The binder covered a loop-rich surface of a bacterial putative 4-hydroxy-4-methyl-2-oxoglutarate aldolase, where exposed backbone, prolines and aromatic rings lay beside strands bearing basic side chains.

Target sequence: MYLTEKVRKEFLKLPTGNIADNNNLVPNQGVMDTVIKPVDSKMKMIGRAFTAKCFPGDNLALHQAIYAAKPGDVLILDLHGYINAGHFGDIMATACKLHGLAGVVIDGSCRDAEDIKKLGFPVFSRGFNPSGTVKESLAQLDVPVRCGGIQIKPGDIIVGDCDGVVVIPKEYEDKVFEKALAKFNHEVEVIKKLEQGKTTLEIYGFDKIIKEKSTLETV

Starting 87-residue minibinder: SEAEARRRITRRAQEAEERIYQEEDAWTRELEREFYRLLRDGGTEEAFRRNRRKQRELDREHRRQMAEVVRQHHAGLREVRRAARRS

Computed backbone of the complex, before any changes:
Amino acid sequence: MYLTEKVRKEFLKLPTGNIADNNNLVPNQGVMDTVIKPVDSKMKMIGRAFTAKCFPGDNLALHQAIYAAKPGDVLILDLHGYINAGHFGDIMATACKLHGLAGVVIDGSCRDAEDIKKLGFPVFSRGFNPSGTVKESLAQLDVPVRCGGIQIKPGDIIVGDCDGVVVIPKEYEDKVFEKALAKFNHEVEVIKKLEQGKTTLEIYGFDKIIKEKSTLETV
Amino acid sequence: SEAEARRRITRRAQEAEERIYQEEDAWTRELEREFYRLLRDGGTEEAFRRNRRKQRELDREHRRQMAEVVRQHHAGLREVRRAARRS
Repeated sequence: MYLTEKVRKEFLKLPTGNIADNNNLVPNQGVMDTVIKPVDSKMKMIGRAFTAKCFPGDNLALHQAIYAAKPGDVLILDLHGYINAGHFGDIMATACKLHGLAGVVIDGSCRDAEDIKKLGFPVFSRGFNPSGTVKESLAQLDVPVRCGGIQIKPGDIIVGDCDGVVVIPKEYEDKVFEKALAKFNHEVEVIKKLEQGKTTLEIYGFDKIIKEKSTLETV
Repeated sequence: SEAEARRRITRRAQEAEERIYQEEDAWTRELEREFYRLLRDGGTEEAFRRNRRKQRELDREHRRQMAEVVRQHHAGLREVRRAARRS
């Protein structure tokens, strides 16, 4: 799959929930740890993973990784869940935006939340901490990492919205996208039926299932 | 020198980190093999539940180990800086 502007726009219409529901050949359906959330609930992102295996509490390599990634990429910063330092702030977010990156996922804490929100560049993290870092180590770039509890290979598709982050392995990307789009379109039709007065019980056949389960439990 | 001491302490931390990464990679591969085996055998719900539980336990332990490595590294850097000021 080639991520044209058209394909990116189509991906951004799809809730991460629809994507996850159709990502059934991937551990945990590719869903990152619940605490990985956008700095602002309006932030959305889609792009191919550029990965950096970083040293926690150190942000020298994060600066390096920004410029090693290509425009349109989502930068994946594996800091091993370390939350006792603000690794990434508004200067780095501005640098990412100007470099044309689609977003950043930080498996660790960041800082400068209010300024990042005003900037509008998509930043997803494990939370916030104002503490500083050291600048001692470089990263391993463009290698497989484990970020937000999910194994990620370079070039995997990363999708993020207010619900969290989903990772789509490159080998499944076409099928996952097709199924997620079909589910999204089907849900549009379900909403129309609800607006016409049908119930979810009728639409999904749950009334029959509920009756069967109630009969068994009363006997 | 101070620079040499800093490089030595940082290299030691990097080596500890690498050992933790290697263990994580080995366990992740093992858990993935189990996941796909269970999926192949038709145990979809069990595959997801079992993998999620085991993976969470592994992640907690590795995060704890990494936090300890970082703490020791930063403490070492502070000691080197303090010793340099005394000389």

All structures and binding outcomes described here were predicted by computation, and none was measured.

Two binder helices formed the interface. The first ran from target Glu136, past Phe55 and His80, to the loop around Pro27, and the second returned by way of target Arg146, Tyr82 and Val134. Each variant was made from, and compared with, the best design so far, termed the incumbent.

Following substitution of tyrosine in place of Arg6, the target was predicted to be bound far more weakly than by the starting design. Early in the first helix, a salt bridge to target Glu136 became a hydrogen bond with packing, while binder His73 and Leu77 lost contact with that glutamate. The bulky ring may have disturbed their approach.

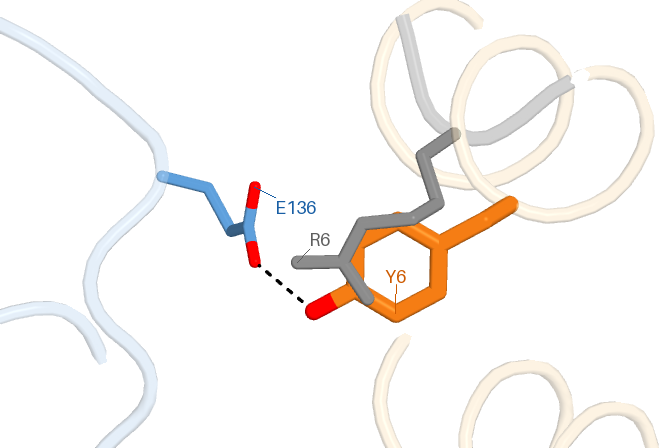
Tyrosine (new side chain, orange) in place of Arg6 (old side chain, gray), beside Glu136 (target, blue). Throughout, dashed lines are the polar contacts of just the one model drawn; the text follows the consensus of the predictions, so the two can differ.

With glutamate in place of Asp59, the binder appeared to underperform the incumbent in the prediction. Both acids, midway along the second helix, paired with target Arg146 and lay near the like charge of target Asp33, so the contacts did not explain the decline.

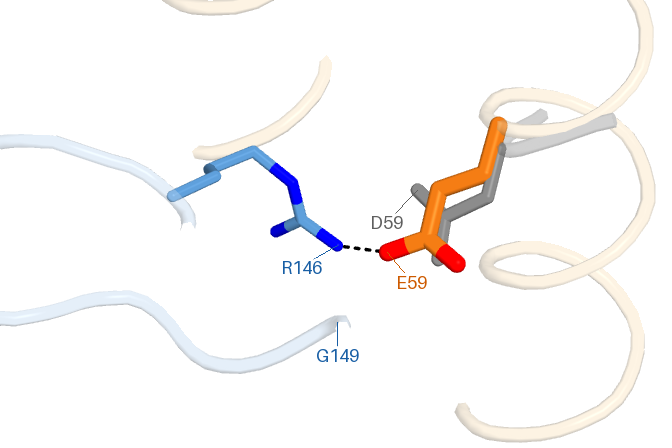
Glutamate in place of Asp59, with target Arg146 and Gly149.

Predicted affinity for the variant with glutamine in place of Glu17 improved on the incumbent. This first-helix residue still rested against target Phe55, but its hydrogen bond moved from target His80 to the backbone of Cys54. An amide, unlike a carboxylate, can donate to a backbone carbonyl, which may explain the gain. The substitution was carried forward.

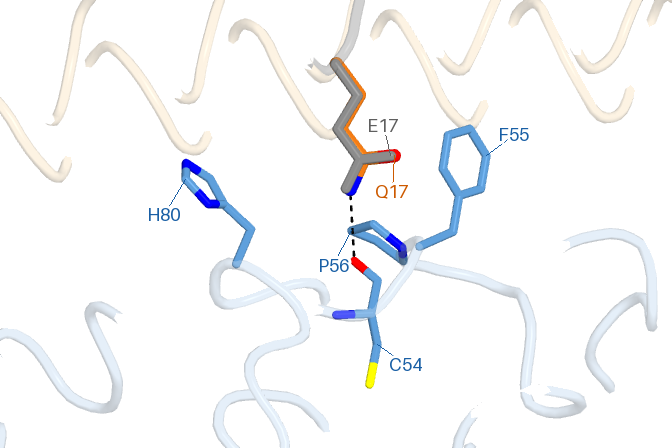
Glutamine in place of Glu17, with target Cys54, Phe55, Pro56 and His80.

In this binder, lysine in place of Arg63 and isoleucine in place of Val70 greatly reduced modelled binding. On the second helix, the arginine had formed a salt bridge to target Asp33 and touched Gly81, whereas lysine found no lasting partner. Isoleucine preserved valine's contacts with target Pro56 and Tyr82. Position 63 changed more visibly, but the effects could not be separated.

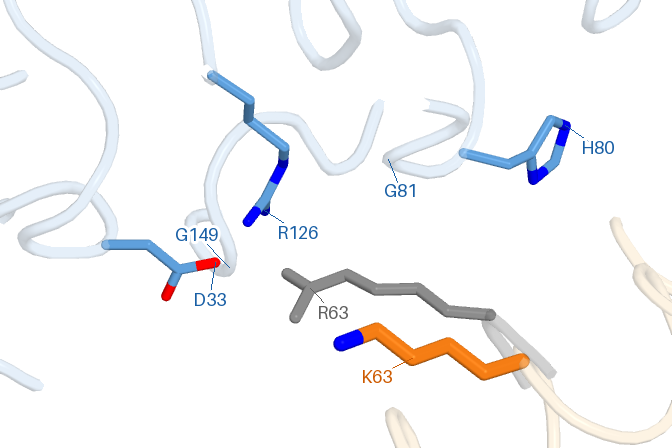
Lysine in place of Arg63, with target Asp33, Gly81 and Arg126.

In silico, serines in place of Ala13 and Asp59 lowered affinity sharply. Position 13 stayed against target Phe55, while the salt bridge from position 59 to target Arg146 became a hydrogen bond. Either the lost charge pairing or a hydroxyl beside an aromatic surface could have been costly.

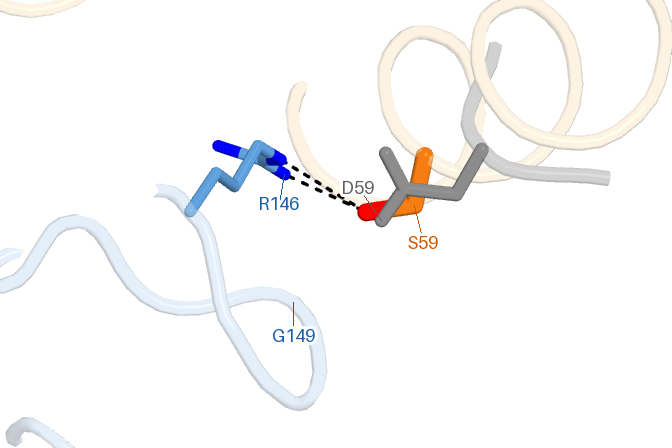
Serine in place of Asp59, with target Arg146 and Gly149.

Following introduction of glutamate in place of Arg52, much weaker binding was expected. The second-helix arginine had hydrogen-bonded to target Asn28, but glutamate made no persistent contact, and distant binder His73 and Leu77 parted from target Glu136. The charge reversal may have mattered more than the hydrogen bond itself.

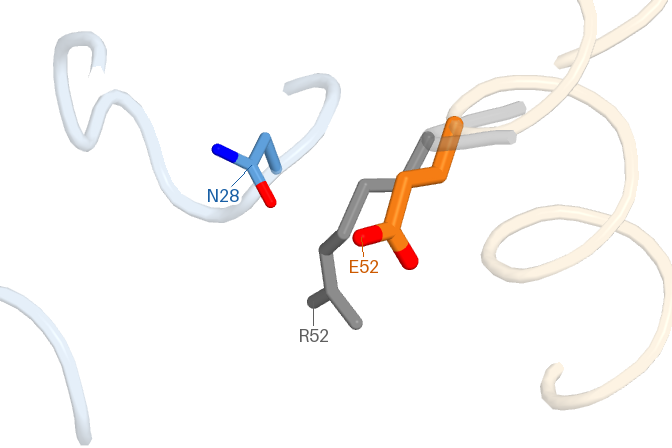
Glutamate in place of Arg52, with target Asn28.

With valine in place of Tyr36 and aspartate in place of Arg63, the binder fell far below the incumbent in computed affinity. Late in the first helix, valine could not reproduce tyrosine's hydrogen bond to the target Leu25 backbone, and neighbouring binder Phe35 left target Val26. Aspartate traded arginine's contacts, including the salt bridge to target Asp33, for a hydrogen bond to target His80. A loosened hold on the Leu25 loop was a plausible cause, though not an isolated one.

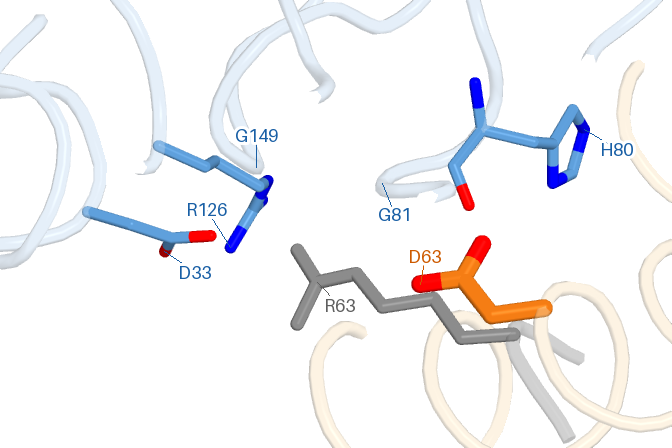
Aspartate in place of Arg63, with target Asp33, His80 and Arg126.

The affinity prediction for serines in place of Gln55 and His62 was an improvement over the incumbent. On the second helix, position 55 largely withdrew from target Arg146, and position 62 still only grazed target His80. Binder Leu58 now met target Arg146, and binder Val69 met target Phe55, suggesting that smaller side chains let the helix settle differently. Both serines were kept.

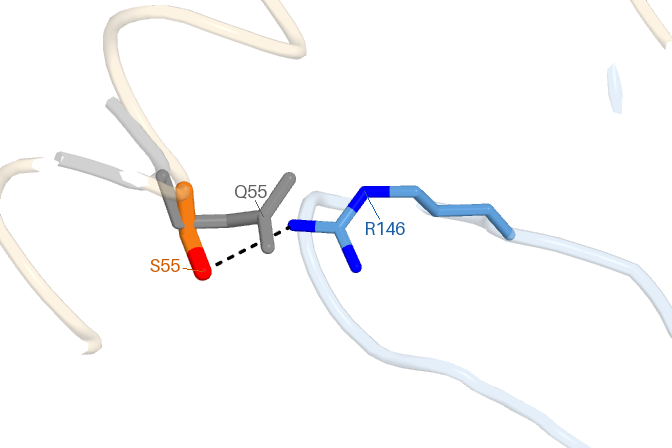
Serine in place of Gln55, with target Arg146.

In this binder, valine in place of Ala13, aspartate in place of Phe35, leucine in place of Ser55 and proline in place of Asp59 severely reduced predicted binding. The binder shifted, and none of the new residues held a stable contact. Position 13 left target Phe55, position 35 left Val26 and Pro27, and position 59 left Arg146. Proline may also have distorted the second helix.

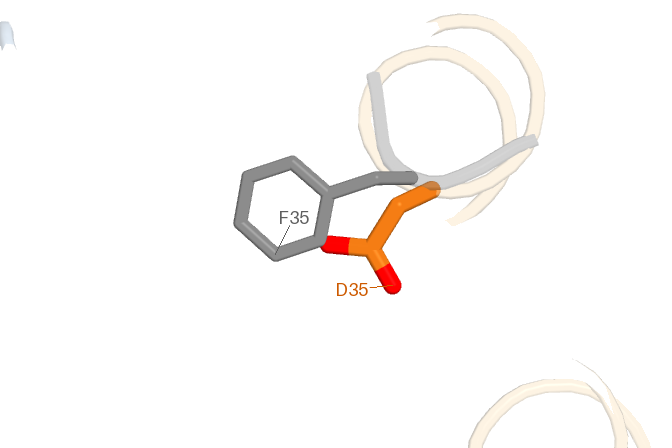
Aspartate in place of Phe35, with the earlier binder superposed on the new pose.

In silico, isoleucine in place of Ala13, arginine in place of Tyr21, aspartate in place of Leu58 and leucine in place of Asp59 lowered affinity greatly. The original residues had engaged target Phe55, Lys53, His80 and Arg146. The variant could not be placed reliably, so explanations such as repulsion between the new arginine and target Lys53 remained conjecture.

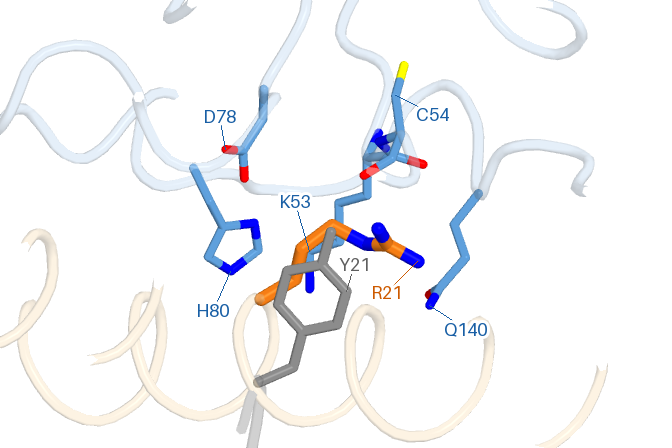
Arginine in place of Tyr21, superposed on the earlier pose, with target Lys53, Asp78 and His80.

Following substitution of aspartate in place of Tyr21, leucine in place of Glu30 and alanines in place of Glu57 and Val80, the target was predicted to be bound about as well as before. Of these positions only 21, on the first helix, was in steady contact, and aspartate still touched target Lys53 while hydrogen-bonding to His80. Binder Asp25 gained a salt bridge to target Lys53 as binder Arg63 lost its own to target Asp33, so gains may have offset losses. The incumbent was retained.

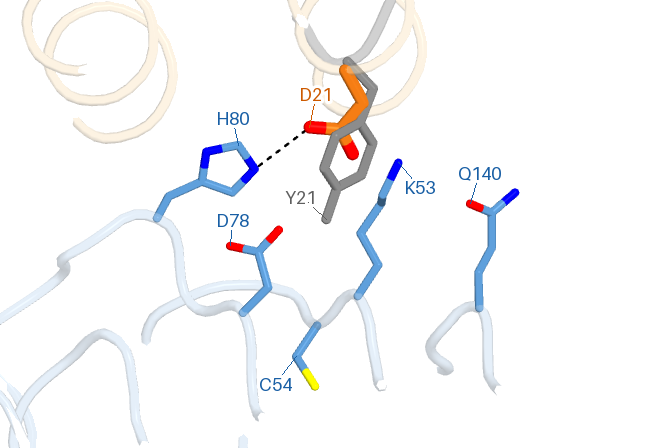
Aspartate in place of Tyr21, with target Lys53, Asp78 and His80.

With glycine in place of Ala13, aspartate in place of Tyr21, valine in place of Thr28 and arginine in place of His74, the binder was predicted to outbind the incumbent. Glycine only brushed target Phe55, and aspartate replaced tyrosine's packing with a hydrogen bond to target His80. Valine lay against target Arg146 and Gln151, which threonine had scarcely reached. Late in the second helix, arginine exchanged histidine's contact with target Val134 for hydrogen bonds to the backbone of Gly57 and Gly132, an arrangement suited to its long, donor-rich side chain. No substitution could be credited alone, and all four were carried forward.

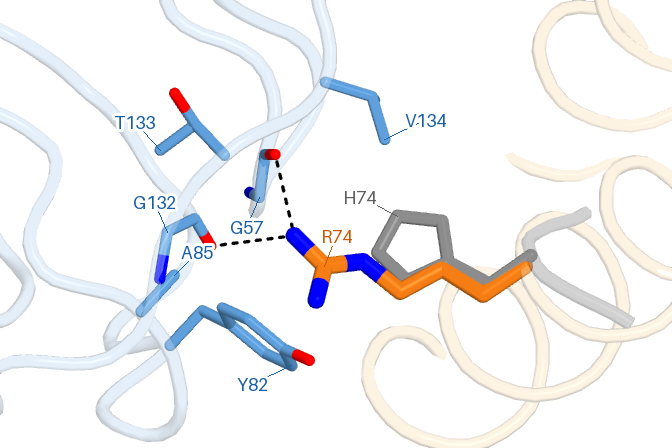
Arginine in place of His74, with target Gly57, Gly132 and Val134.

Computed affinity with asparagine in place of Asp21, histidine in place of Phe35, alanine in place of Leu39 and isoleucine in place of Val70 showed no clear departure from the incumbent. Histidine kept the ring packing on target Val26 and Pro27 and added hydrogen bonds to that loop's backbone, perhaps balancing the bond from position 21 to target His80, which was lost. Position 39 remained peripheral and position 70 kept its partners. None was adopted.

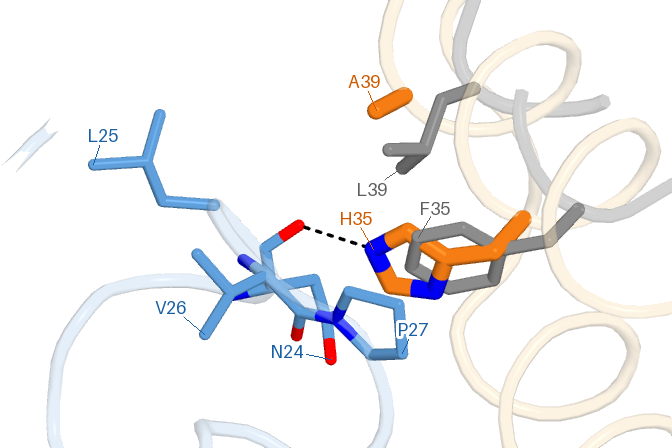
Histidine in place of Phe35 and alanine in place of Leu39, with target Asn24 through Pro27.

In this binder, methionine in place of Phe35, glutamates in place of Tyr36 and Asp59, and lysine in place of Arg74 reduced modelled binding. Positions 35 and 36 touched target Pro27 but gave up Val26 and the Leu25 backbone. Lysine bonded to target Tyr82 instead of the glycine backbones, and position 59 kept its salt bridge. Glutamate there had already been unfavorable alone, and the lost backbone bonds may have contributed.

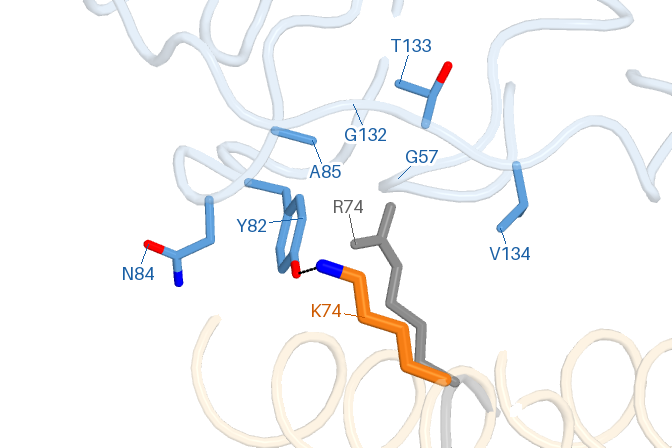
Lysine in place of Arg74, with target Gly57, Tyr82 and Gly132.

In silico, alanine in place of Gly13, histidine in place of Asn51, lysine in place of Arg52 and aspartate in place of Arg63 left affinity essentially unaltered. Alanine restored contact with target Phe55, histidine stayed on target Pro27, and lysine lost the hydrogen bond to target Asn28. Aspartate bonded to target His80 and removed a positive charge from beside target Arg126. Arginine at position 63 thus seemed dispensable in this setting, but the incumbent stood.

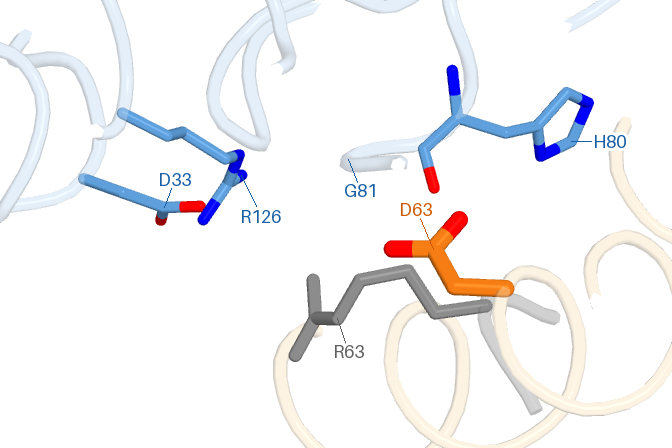
Aspartate in place of Arg63, with target His80, Gly81 and Arg126.

Following introduction of aspartate in place of Asn51, binding was expected to match that of the incumbent. These similarly shaped second-helix residues both leaned on target Pro27, a contact apparently indifferent to the added charge. The substitution was not kept.

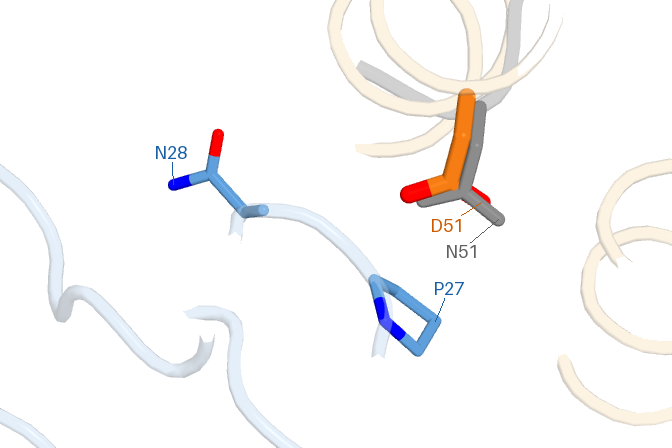
Aspartate in place of Asn51, with target Pro27 and Asn28.

With serine in place of Arg63 and phenylalanine in place of Val70, the binder was predicted to underperform the incumbent. Serine left target Gly81 and bonded to the His80 backbone. Phenylalanine added target Gly57 to valine's partners, Phe55, Pro56 and Tyr82, while binder Arg74 lost its hydrogen bond to that glycine. The ring may have crowded the arginine, although serine could also have been responsible.

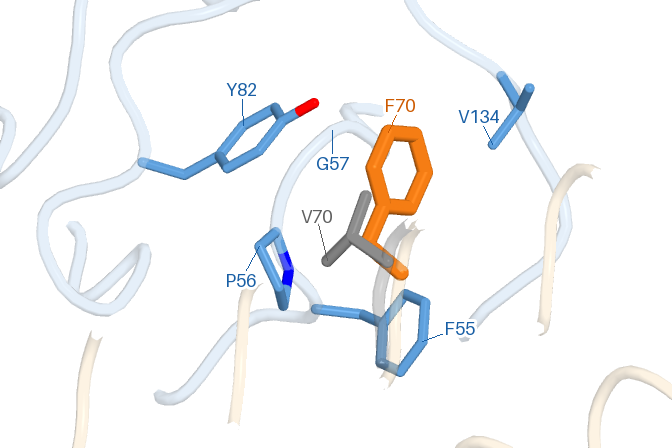
Phenylalanine in place of Val70, with target Phe55, Pro56, Gly57 and Tyr82.

In this binder, leucine in place of Arg6 did not appreciably alter predicted binding, and it was not adopted. Leucine made only glancing contact with target Glu136, so the salt bridge appeared expendable. Tyrosine's penalty, seen in an earlier background, therefore more likely reflected its ring than the missing charge.

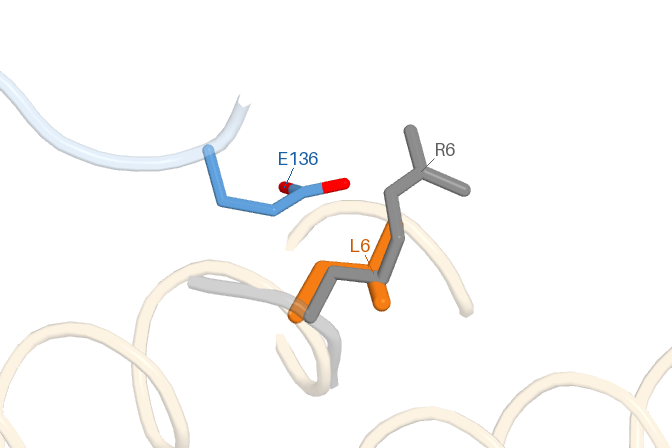
Leucine in place of Arg6, with target Glu136.

The best design overall carried Gly13, Gln17, Asp21, Val28, Ser55, Ser62 and Arg74. Its interface was modelled with confidence, and it was predicted to bind far better than the starting design.

Final sequence: SEAEARRRITRRGQEAQERIDQEEDAWVRELEREFYRLLRDGGTEEAFRRNRRKSRELDRESRRQMAEVVRQHRAGLREVRRAARRS

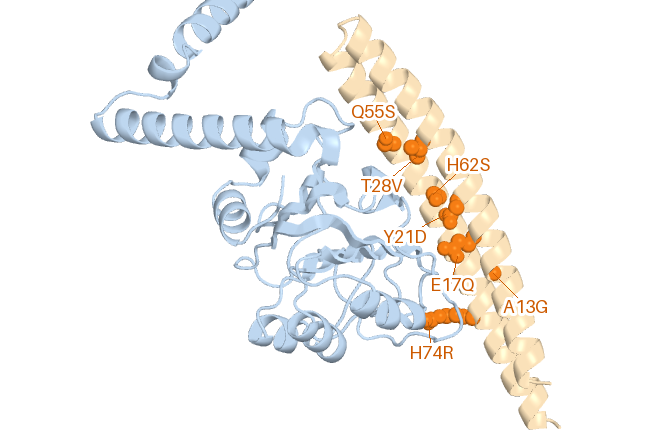
The final complex, with the target in pale blue, the binder in pale orange and side chains differing from the start as orange spheres.

Overall, the predictions favored a binder that hydrogen-bonded to the target's exposed backbone, through glutamine at position 17 to Cys54, tyrosine at 36 to Leu25, and arginine at 74 to Gly57 and Gly132. Of these, only the glutamine was tested alone. The preferred design also covered the target's Phe55, Pro56 and Tyr82 patch with aliphatic residues at binder positions 66, 69 and 70, and placed a ring at 35 against target Val26 and Pro27. Around target Arg146, it had aspartate at 59, valine at 28 and a small residue at 55.

Binder positions 21, 51 and 63 accepted some polar alternatives, depending on the accompanying substitutions. The predictions disfavored tyrosine at 6 and glutamate at 52 or 59. Less certainly, because the substitutions came in groups, they also disfavored removing the acid at 59, losing the rings at 35 or 36, and placing a large aromatic residue at 70.